Student: The target is the bacterial ribonuclease VapC: MNILVYAFREDCKDHEQYHTWLIDRLRGDEPVGYNGVIDSNFVRIVTQPKIFQPPSEPETAFTFLRDVRSAPVSTLVQEGPRHWEIFERLCLKAGARANLVPDAYIAALAMENGATLYTADRGFARFPGLRRQHPLEDI

The starting design is a 67-residue minibinder: MLNIERYFRPDDRVERAMLRFYEKRAGELETPEEVRRLEERVLRLLREYRRNGRDPEAYSWMRLIGV

Modelled complex:
Amino acid sequence: MNILVYAFREDCKDHEQYHTWLIDRLRGDEPVGYNGVIDSNFVRIVTQPKIFQPPSEPETAFTFLRDVRSAPVSTLVQEGPRHWEIFERLCLKAGARANLVPDAYIAALAMENGATLYTADRGFARFPGLRRQHPLEDI
Amino acid sequence: MLNIERYFRPDDRVERAMLRFYEKRAGELETPEEVRRLEERVLRLLREYRRNGRDPEAYSWMRLIGV
């Protein structure tokens, strides 16, 4: 699950820890990347009444994202010339099908841009060459 | 301070991103000492990236949040 969701929804397990972690990263002095695919998925999840009751209002979700994106350490991470090649390689080597394909897309994004992917989803371990870290296990 | 931009290659995506990060963050700092510390940090990131062959798959300089 998107760790922005955990940091945003007070009714998520460990919300306070994820929120504090996020704020500390945004107030720090090390670069933090954001991306449109990740952020649009965040909005979809938090506004979904089948997932959250009550669902978040879209305005509240976009305000949260605006705060994250506008932080001085925040920088845009986008697909570049090598993203598609890396994405294909990950899908074929990790056997990514269906719901795992979007994960491979994000993994390729991190790898092409020199980023460590921060996620609570241990399923990302399947992607060879991906640098990843659990937010609450960052010493 | 004005010279840091000369260190970055405009044809390398990661180096451009490092420079953009520097420019955005420097615009929010209030003291010369804060800017100097930022310059030292960004130049260290650049040196480490180059020491790793300018290979973004081999070197991590930033955090991507989160899925």

How does it sit?

Tutor: Its tail forms a strand that pairs with the target's backbone around P31 to G33 and T116 to Y118. Its first helix lies across the target's loops near P72 and Q78. All structures and binding effects here are computed, not measured in a laboratory.

Student: Does V14L+K24M strengthen the binder's hold?

Tutor: No, predicted binding stays roughly where it was, so the starting design remains our template. L14 settles against target N113, while methionine cannot make K24's hydrogen bonds to the target backbone at R69, A71 and S74. Gain and loss may cancel.

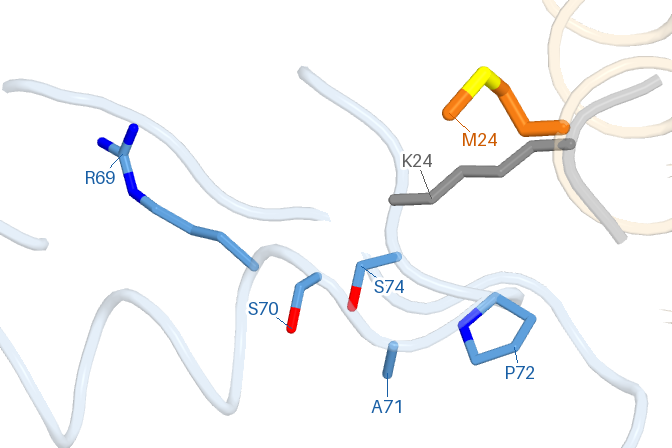
K24M near target R69, A71, P72 and S74, with the old side chain gray, the new one orange and target residues blue. The close-ups each come from a single predicted structure, whose polar contacts are dashed; a bond that most other predictions lack is treated as absent in the text.

Student: Is R63K+L64F harmful or helpful?

Tutor: Helpful, the prediction says, and this becomes the template. K63 keeps the salt bridge to target E30. F64 retains leucine's contacts, including target I38, V77, L109 and L117, and adds Y34 and N35. The ring may fill this hydrophobic pocket better, though either change could contribute.

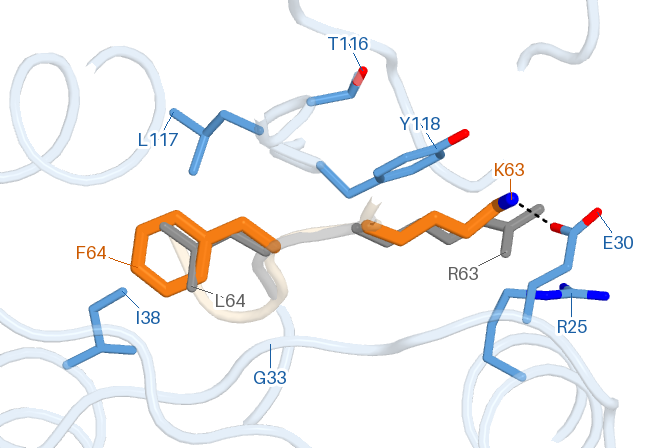
R63K and L64F among target E30, I38, L117 and Y118.

Student: Does the binder bind better with E57Y+K63R+F64L?

Tutor: No, it is predicted to be far worse, with no reliable placement. This amounts to the starting design plus E57Y, which casts suspicion on the tyrosine: it cannot replace E57's salt bridges to target R82 and R89.

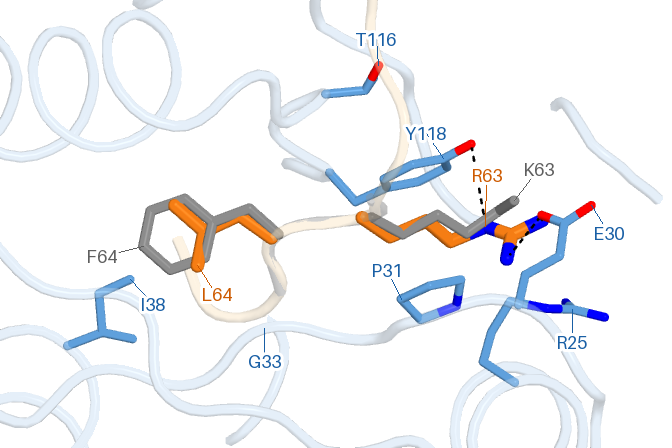
K63R and F64L near target E30, I38 and Y118.

Student: Does R13N+F64L strengthen the hold?

Tutor: No, predicted binding gets weaker. N13 keeps the hydrogen bonds to target Q78 and N113, exchanging contact with P81 for E112. L64 gives up target Y34 and N35, which fits a preference for the ring without isolating it.

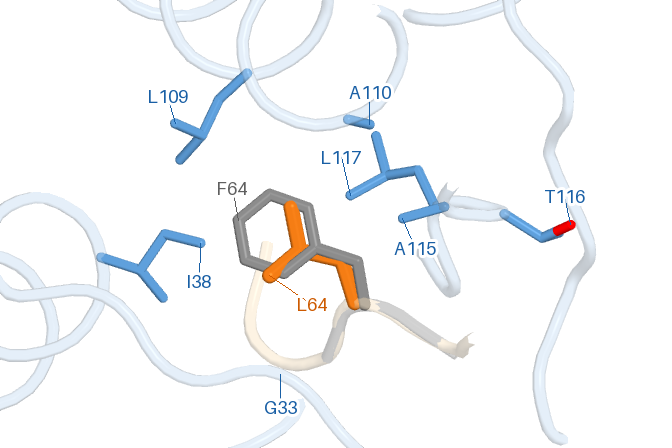
F64L beside target I38, L109, A110 and L117.

Student: Is R13F+S60F+G66S harmful or helpful?

Tutor: Very harmful, in the prediction. F13 forfeits the hydrogen bonds to target Q78 and N113, and F60 those to T116. S66 touches target L4, but the backbone bond to N2 goes. Nonpolar contact seems a poor substitute for these polar links.

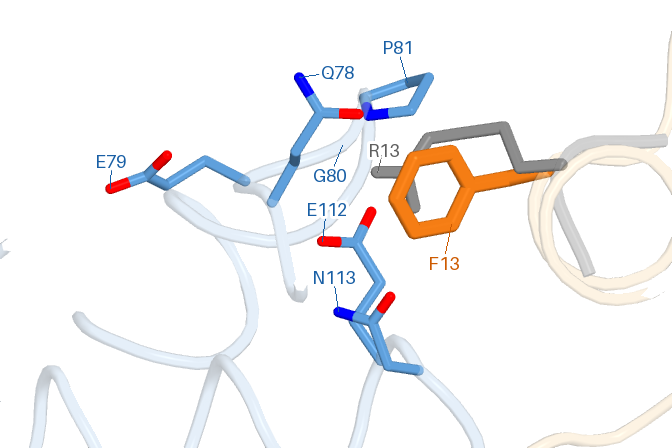
R13F beside target Q78, P81 and N113.

Student: Does the binder bind better with R13H+E28S?

Tutor: Yes, predicted binding is better, and both changes enter the template. H13 preserves the hydrogen bonds to target Q78 and N113 while adding close contact with Q78 and E112, so a compact polar ring may suit this spot. S28 rests on target P72 as glutamate did. Their shares cannot be separated.

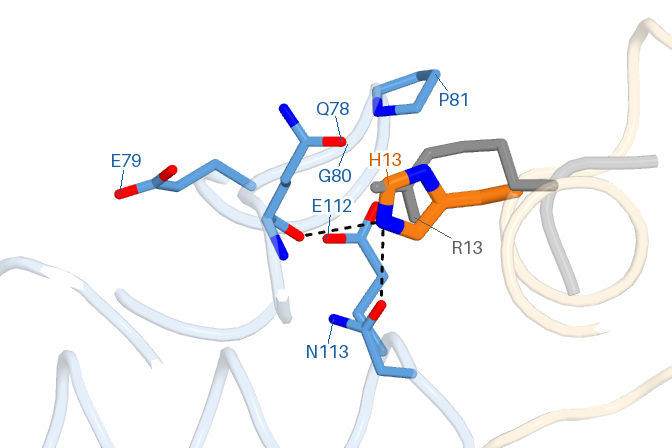
R13H among target Q78, P81, E112 and N113.

Student: Does A17D+R25K strengthen the hold?

Tutor: No, predicted binding gets much weaker. K25 keeps the salt bridge to target D29, shifting from P72 to V73. D17 only grazes the target, but H13 loses its bond to target Q78 and R20 its bond to L76. The new charge may unsettle this patch.

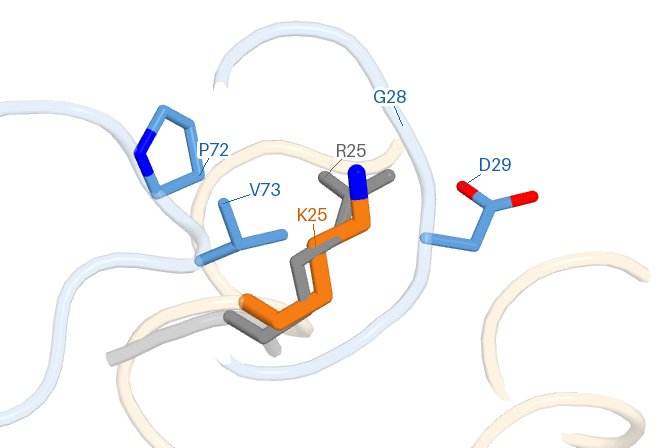
Binder R25K near target D29, P72 and V73.

Student: Is V14Y+S60N harmful or helpful?

Tutor: Very harmful, by the prediction. Y14 meets target N113 just as valine did. N60 reaches target R131 and still bonds to T116, but no longer to its backbone. Serine may fit better, though that small difference hardly explains so large a drop.

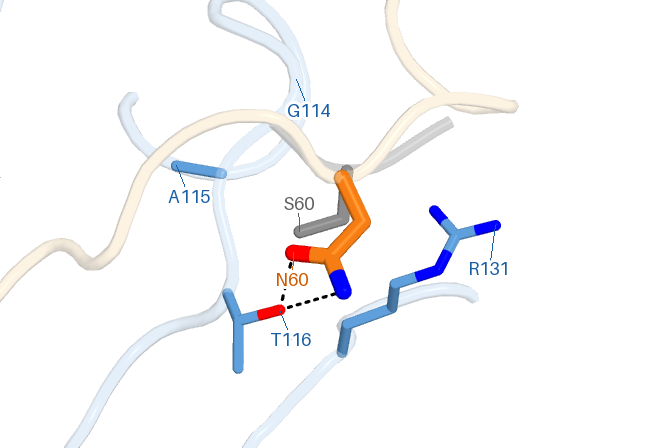
S60N near target T116 and R131.

Student: Does the binder bind better with R20F+R41G?

Tutor: No, it is expected to bind worse. F20 trades a hydrogen bond to the backbone of target L76 for contact with T75. G41 loses touch with target D29, and glycine may also loosen the binder's second helix.

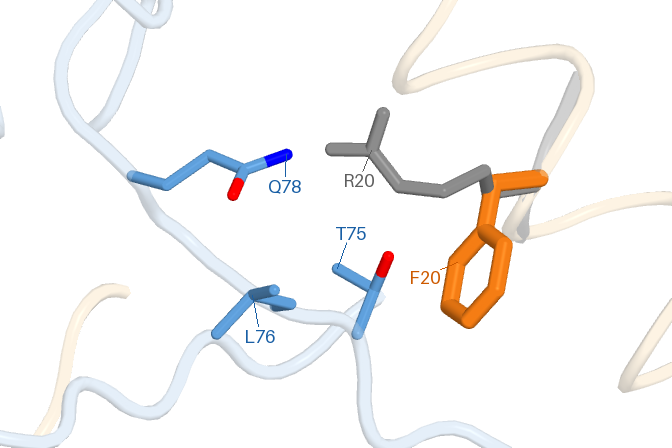
R20F near target T75, L76 and Q78.

Student: Does R25K+V67L strengthen the hold?

Tutor: No, predicted binding holds about level, and the template stays. K25 again pairs with target D29. L67 loses some packing but keeps target I38, I106 and F124. With lysine tolerated here, A17D looks the likelier cause of the earlier drop.

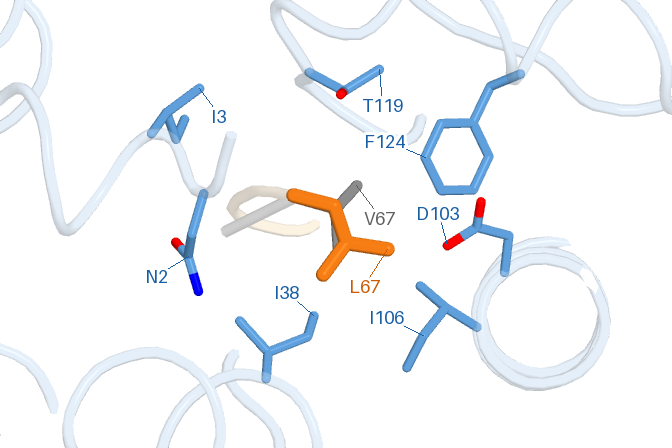
V67L beside target I38, I106, T119 and F124.

Student: Is R20S+Y59T harmful or helpful?

Tutor: Neither, on the predictions, so neither is kept. S20 lets go of target L76, and T59 only skims G114, A115 and R131, like tyrosine. R20's bond thus seems dispensable. So may be S60's bond to the backbone of target T116, also lost here, which weakens it as an explanation for V14Y+S60N.

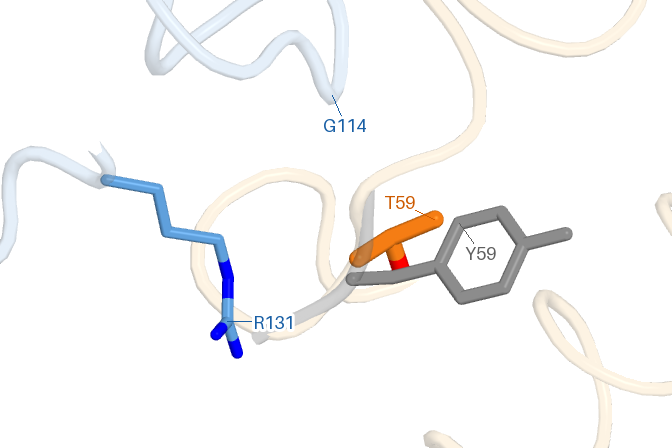
Y59T near target G114 and R131.

Student: Does the binder bind better with F21L+Y59N?

Tutor: No, the modelled binding is far worse. L21 keeps target P31 and V73 and adds T75, while N59 remains at the fringe. The contacts don't explain this, although an aromatic ring at either position could matter.

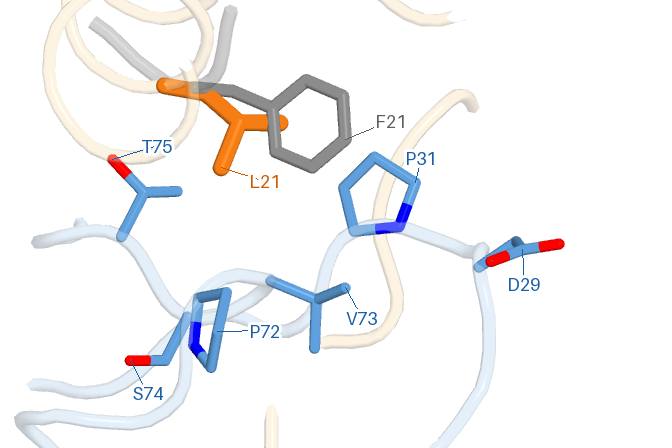
F21L beside target P31, V73 and T75.

Student: Does R41H+F64E strengthen the hold?

Tutor: No, predicted binding gets much weaker, and no trustworthy complex emerges. R41 had rested against target D29, and F64 in the hydrophobic pocket. Burying a carboxylate there is costly, making F64E the likelier cause.

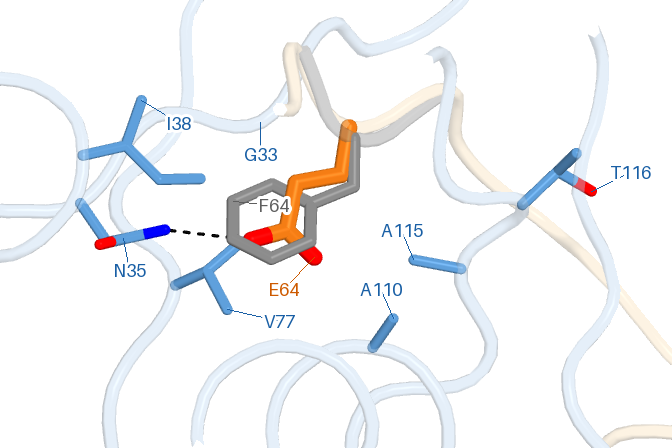
F64E near target I38, V77 and A110.

Student: Is F64W+G66D harmful or helpful?

Tutor: Very harmful, as modelled. W64 keeps the pocket contacts and adds target I106. D66 gains contacts with target L4, Y34, N35 and I38, but brings its negative charge close to D39. Repulsion or crowding may outweigh the additions.

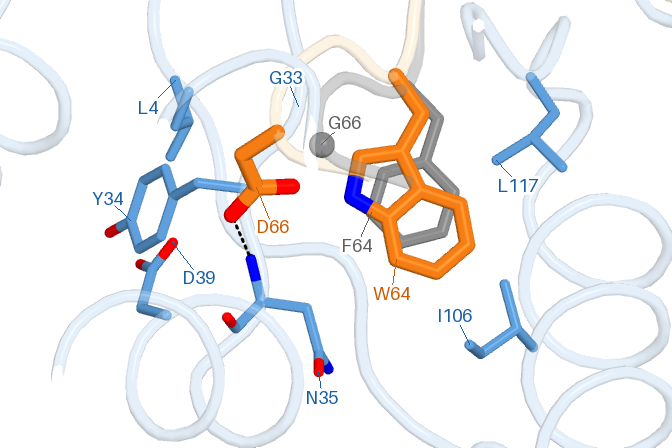
F64W and G66D near target Y34, D39 and I106.

Student: Does the binder bind better with F21Y+A58S?

Tutor: No, about the same in the prediction, so the template stands. Y21 stays on target P31 and V73, adding T75 and a hydrogen bond to D29's backbone. Position 58 bonds to target R131 through its own backbone, which serine does equally well.

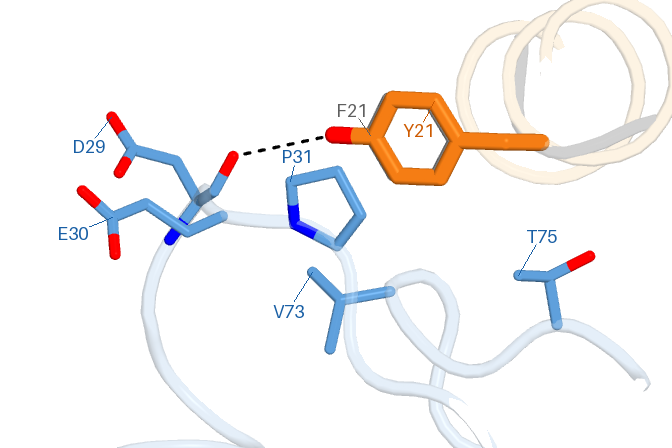
F21Y near target D29, P31, V73 and T75.

Student: Does A58E+Y59D+M62T strengthen the hold?

Tutor: No, predicted binding gets much weaker, with no dependable arrangement to inspect. M62 had spanned target P31, V32, G33, V77 and A115, probably too far for threonine. Two more acids beside binder E57 could also disturb the loop.

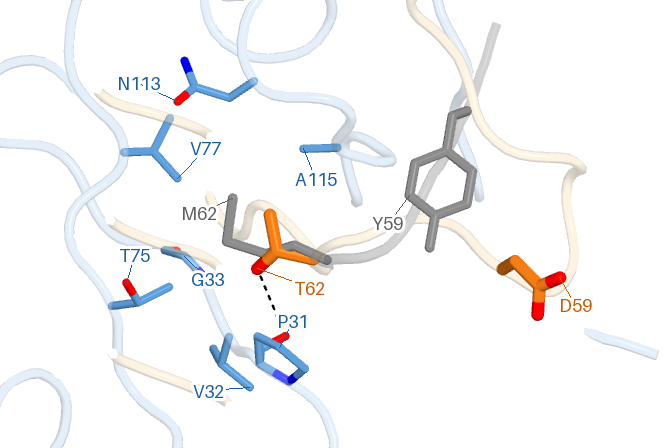
M62T and Y59D near target P31, V77 and A115.

Student: Is V35I+L45Y+I65L harmful or helpful?

Tutor: Helpful, as predicted, and all three join the template. Y45 reaches target P31, which leucine did not, and aromatic rings pack well against proline. L65 drops target I3 but keeps W21, L22 and V32. Position 35 stays clear of the target. Y45 is a plausible contributor, but is not isolated.

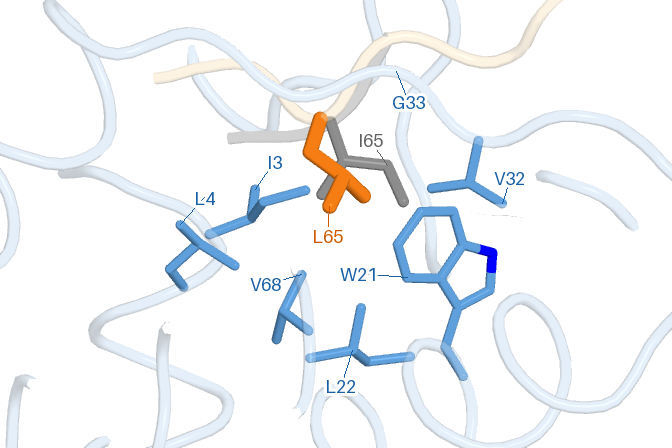
I65L beside target I3, W21, L22 and V32.

Student: Does the binder bind better with R20Q+Y22A?

Tutor: No, predicted binding is about the same, and the template is unchanged. Q20 gives up arginine's hydrogen bonds to target L76 and Q78, again suggesting they matter little. Position 22 has no lasting target contact either way.

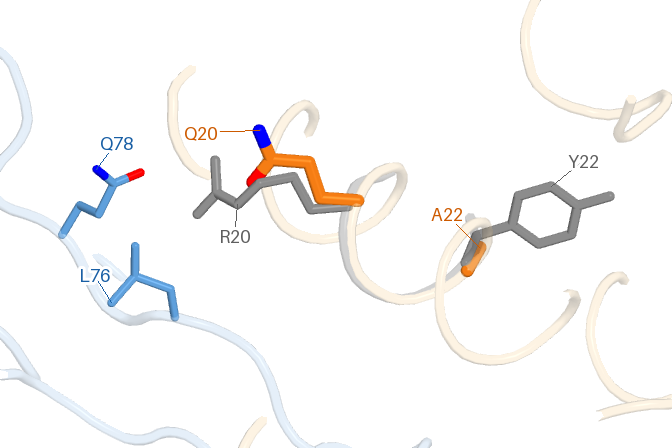
R20Q and Y22A, with target L76 and Q78.

Student: Which design is best overall?

Tutor: The one carrying R13H+E28S+V35I+L45Y+R63K+L64F+I65L, predicted to bind far better than the start: MLNIERYFRPDDHVERAMLRFYEKRAGSLETPEEIRRLEERVLRYLREYRRNGRDPEAYSWMKFLGV

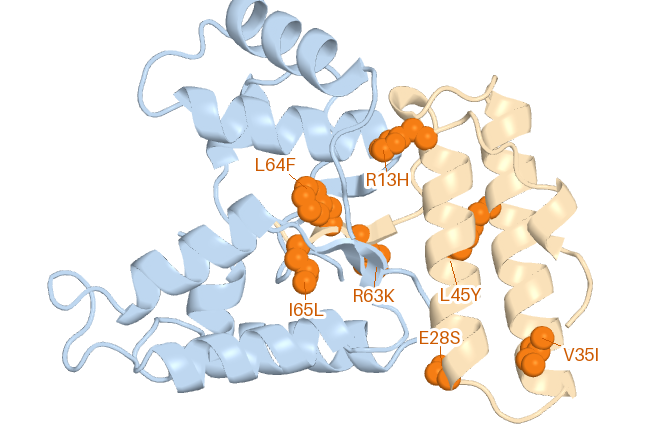
The whole final complex, with the target pale blue, the binder pale orange and side chains that differ from the start as orange spheres.

Student: What does this target want from a binder?

Tutor: The predictions favor a paired strand with well-fitted hydrophobic side chains: methionine at binder position 62, phenylalanine at 64, leucine at 65 and valine or leucine at 67, with glycine retained at 66. Around it, they favor lysine at 63 facing target E30, glutamate at 57 facing target R89, and serine at 60. On the binder's helices, they favor histidine at 13 for hydrogen bonding, a positive charge at 25 for target D29, and aromatic rings at 21 and 45 against target P31. Binder positions 20 and 22 seem forgiving.

Since the changes came in groups, the warnings are inferences: avoid acids at binder positions 17, 64 and 66, tryptophan at 64, a short side chain at 62, and aromatic replacements that erase the polar links at 13, 57 or 60.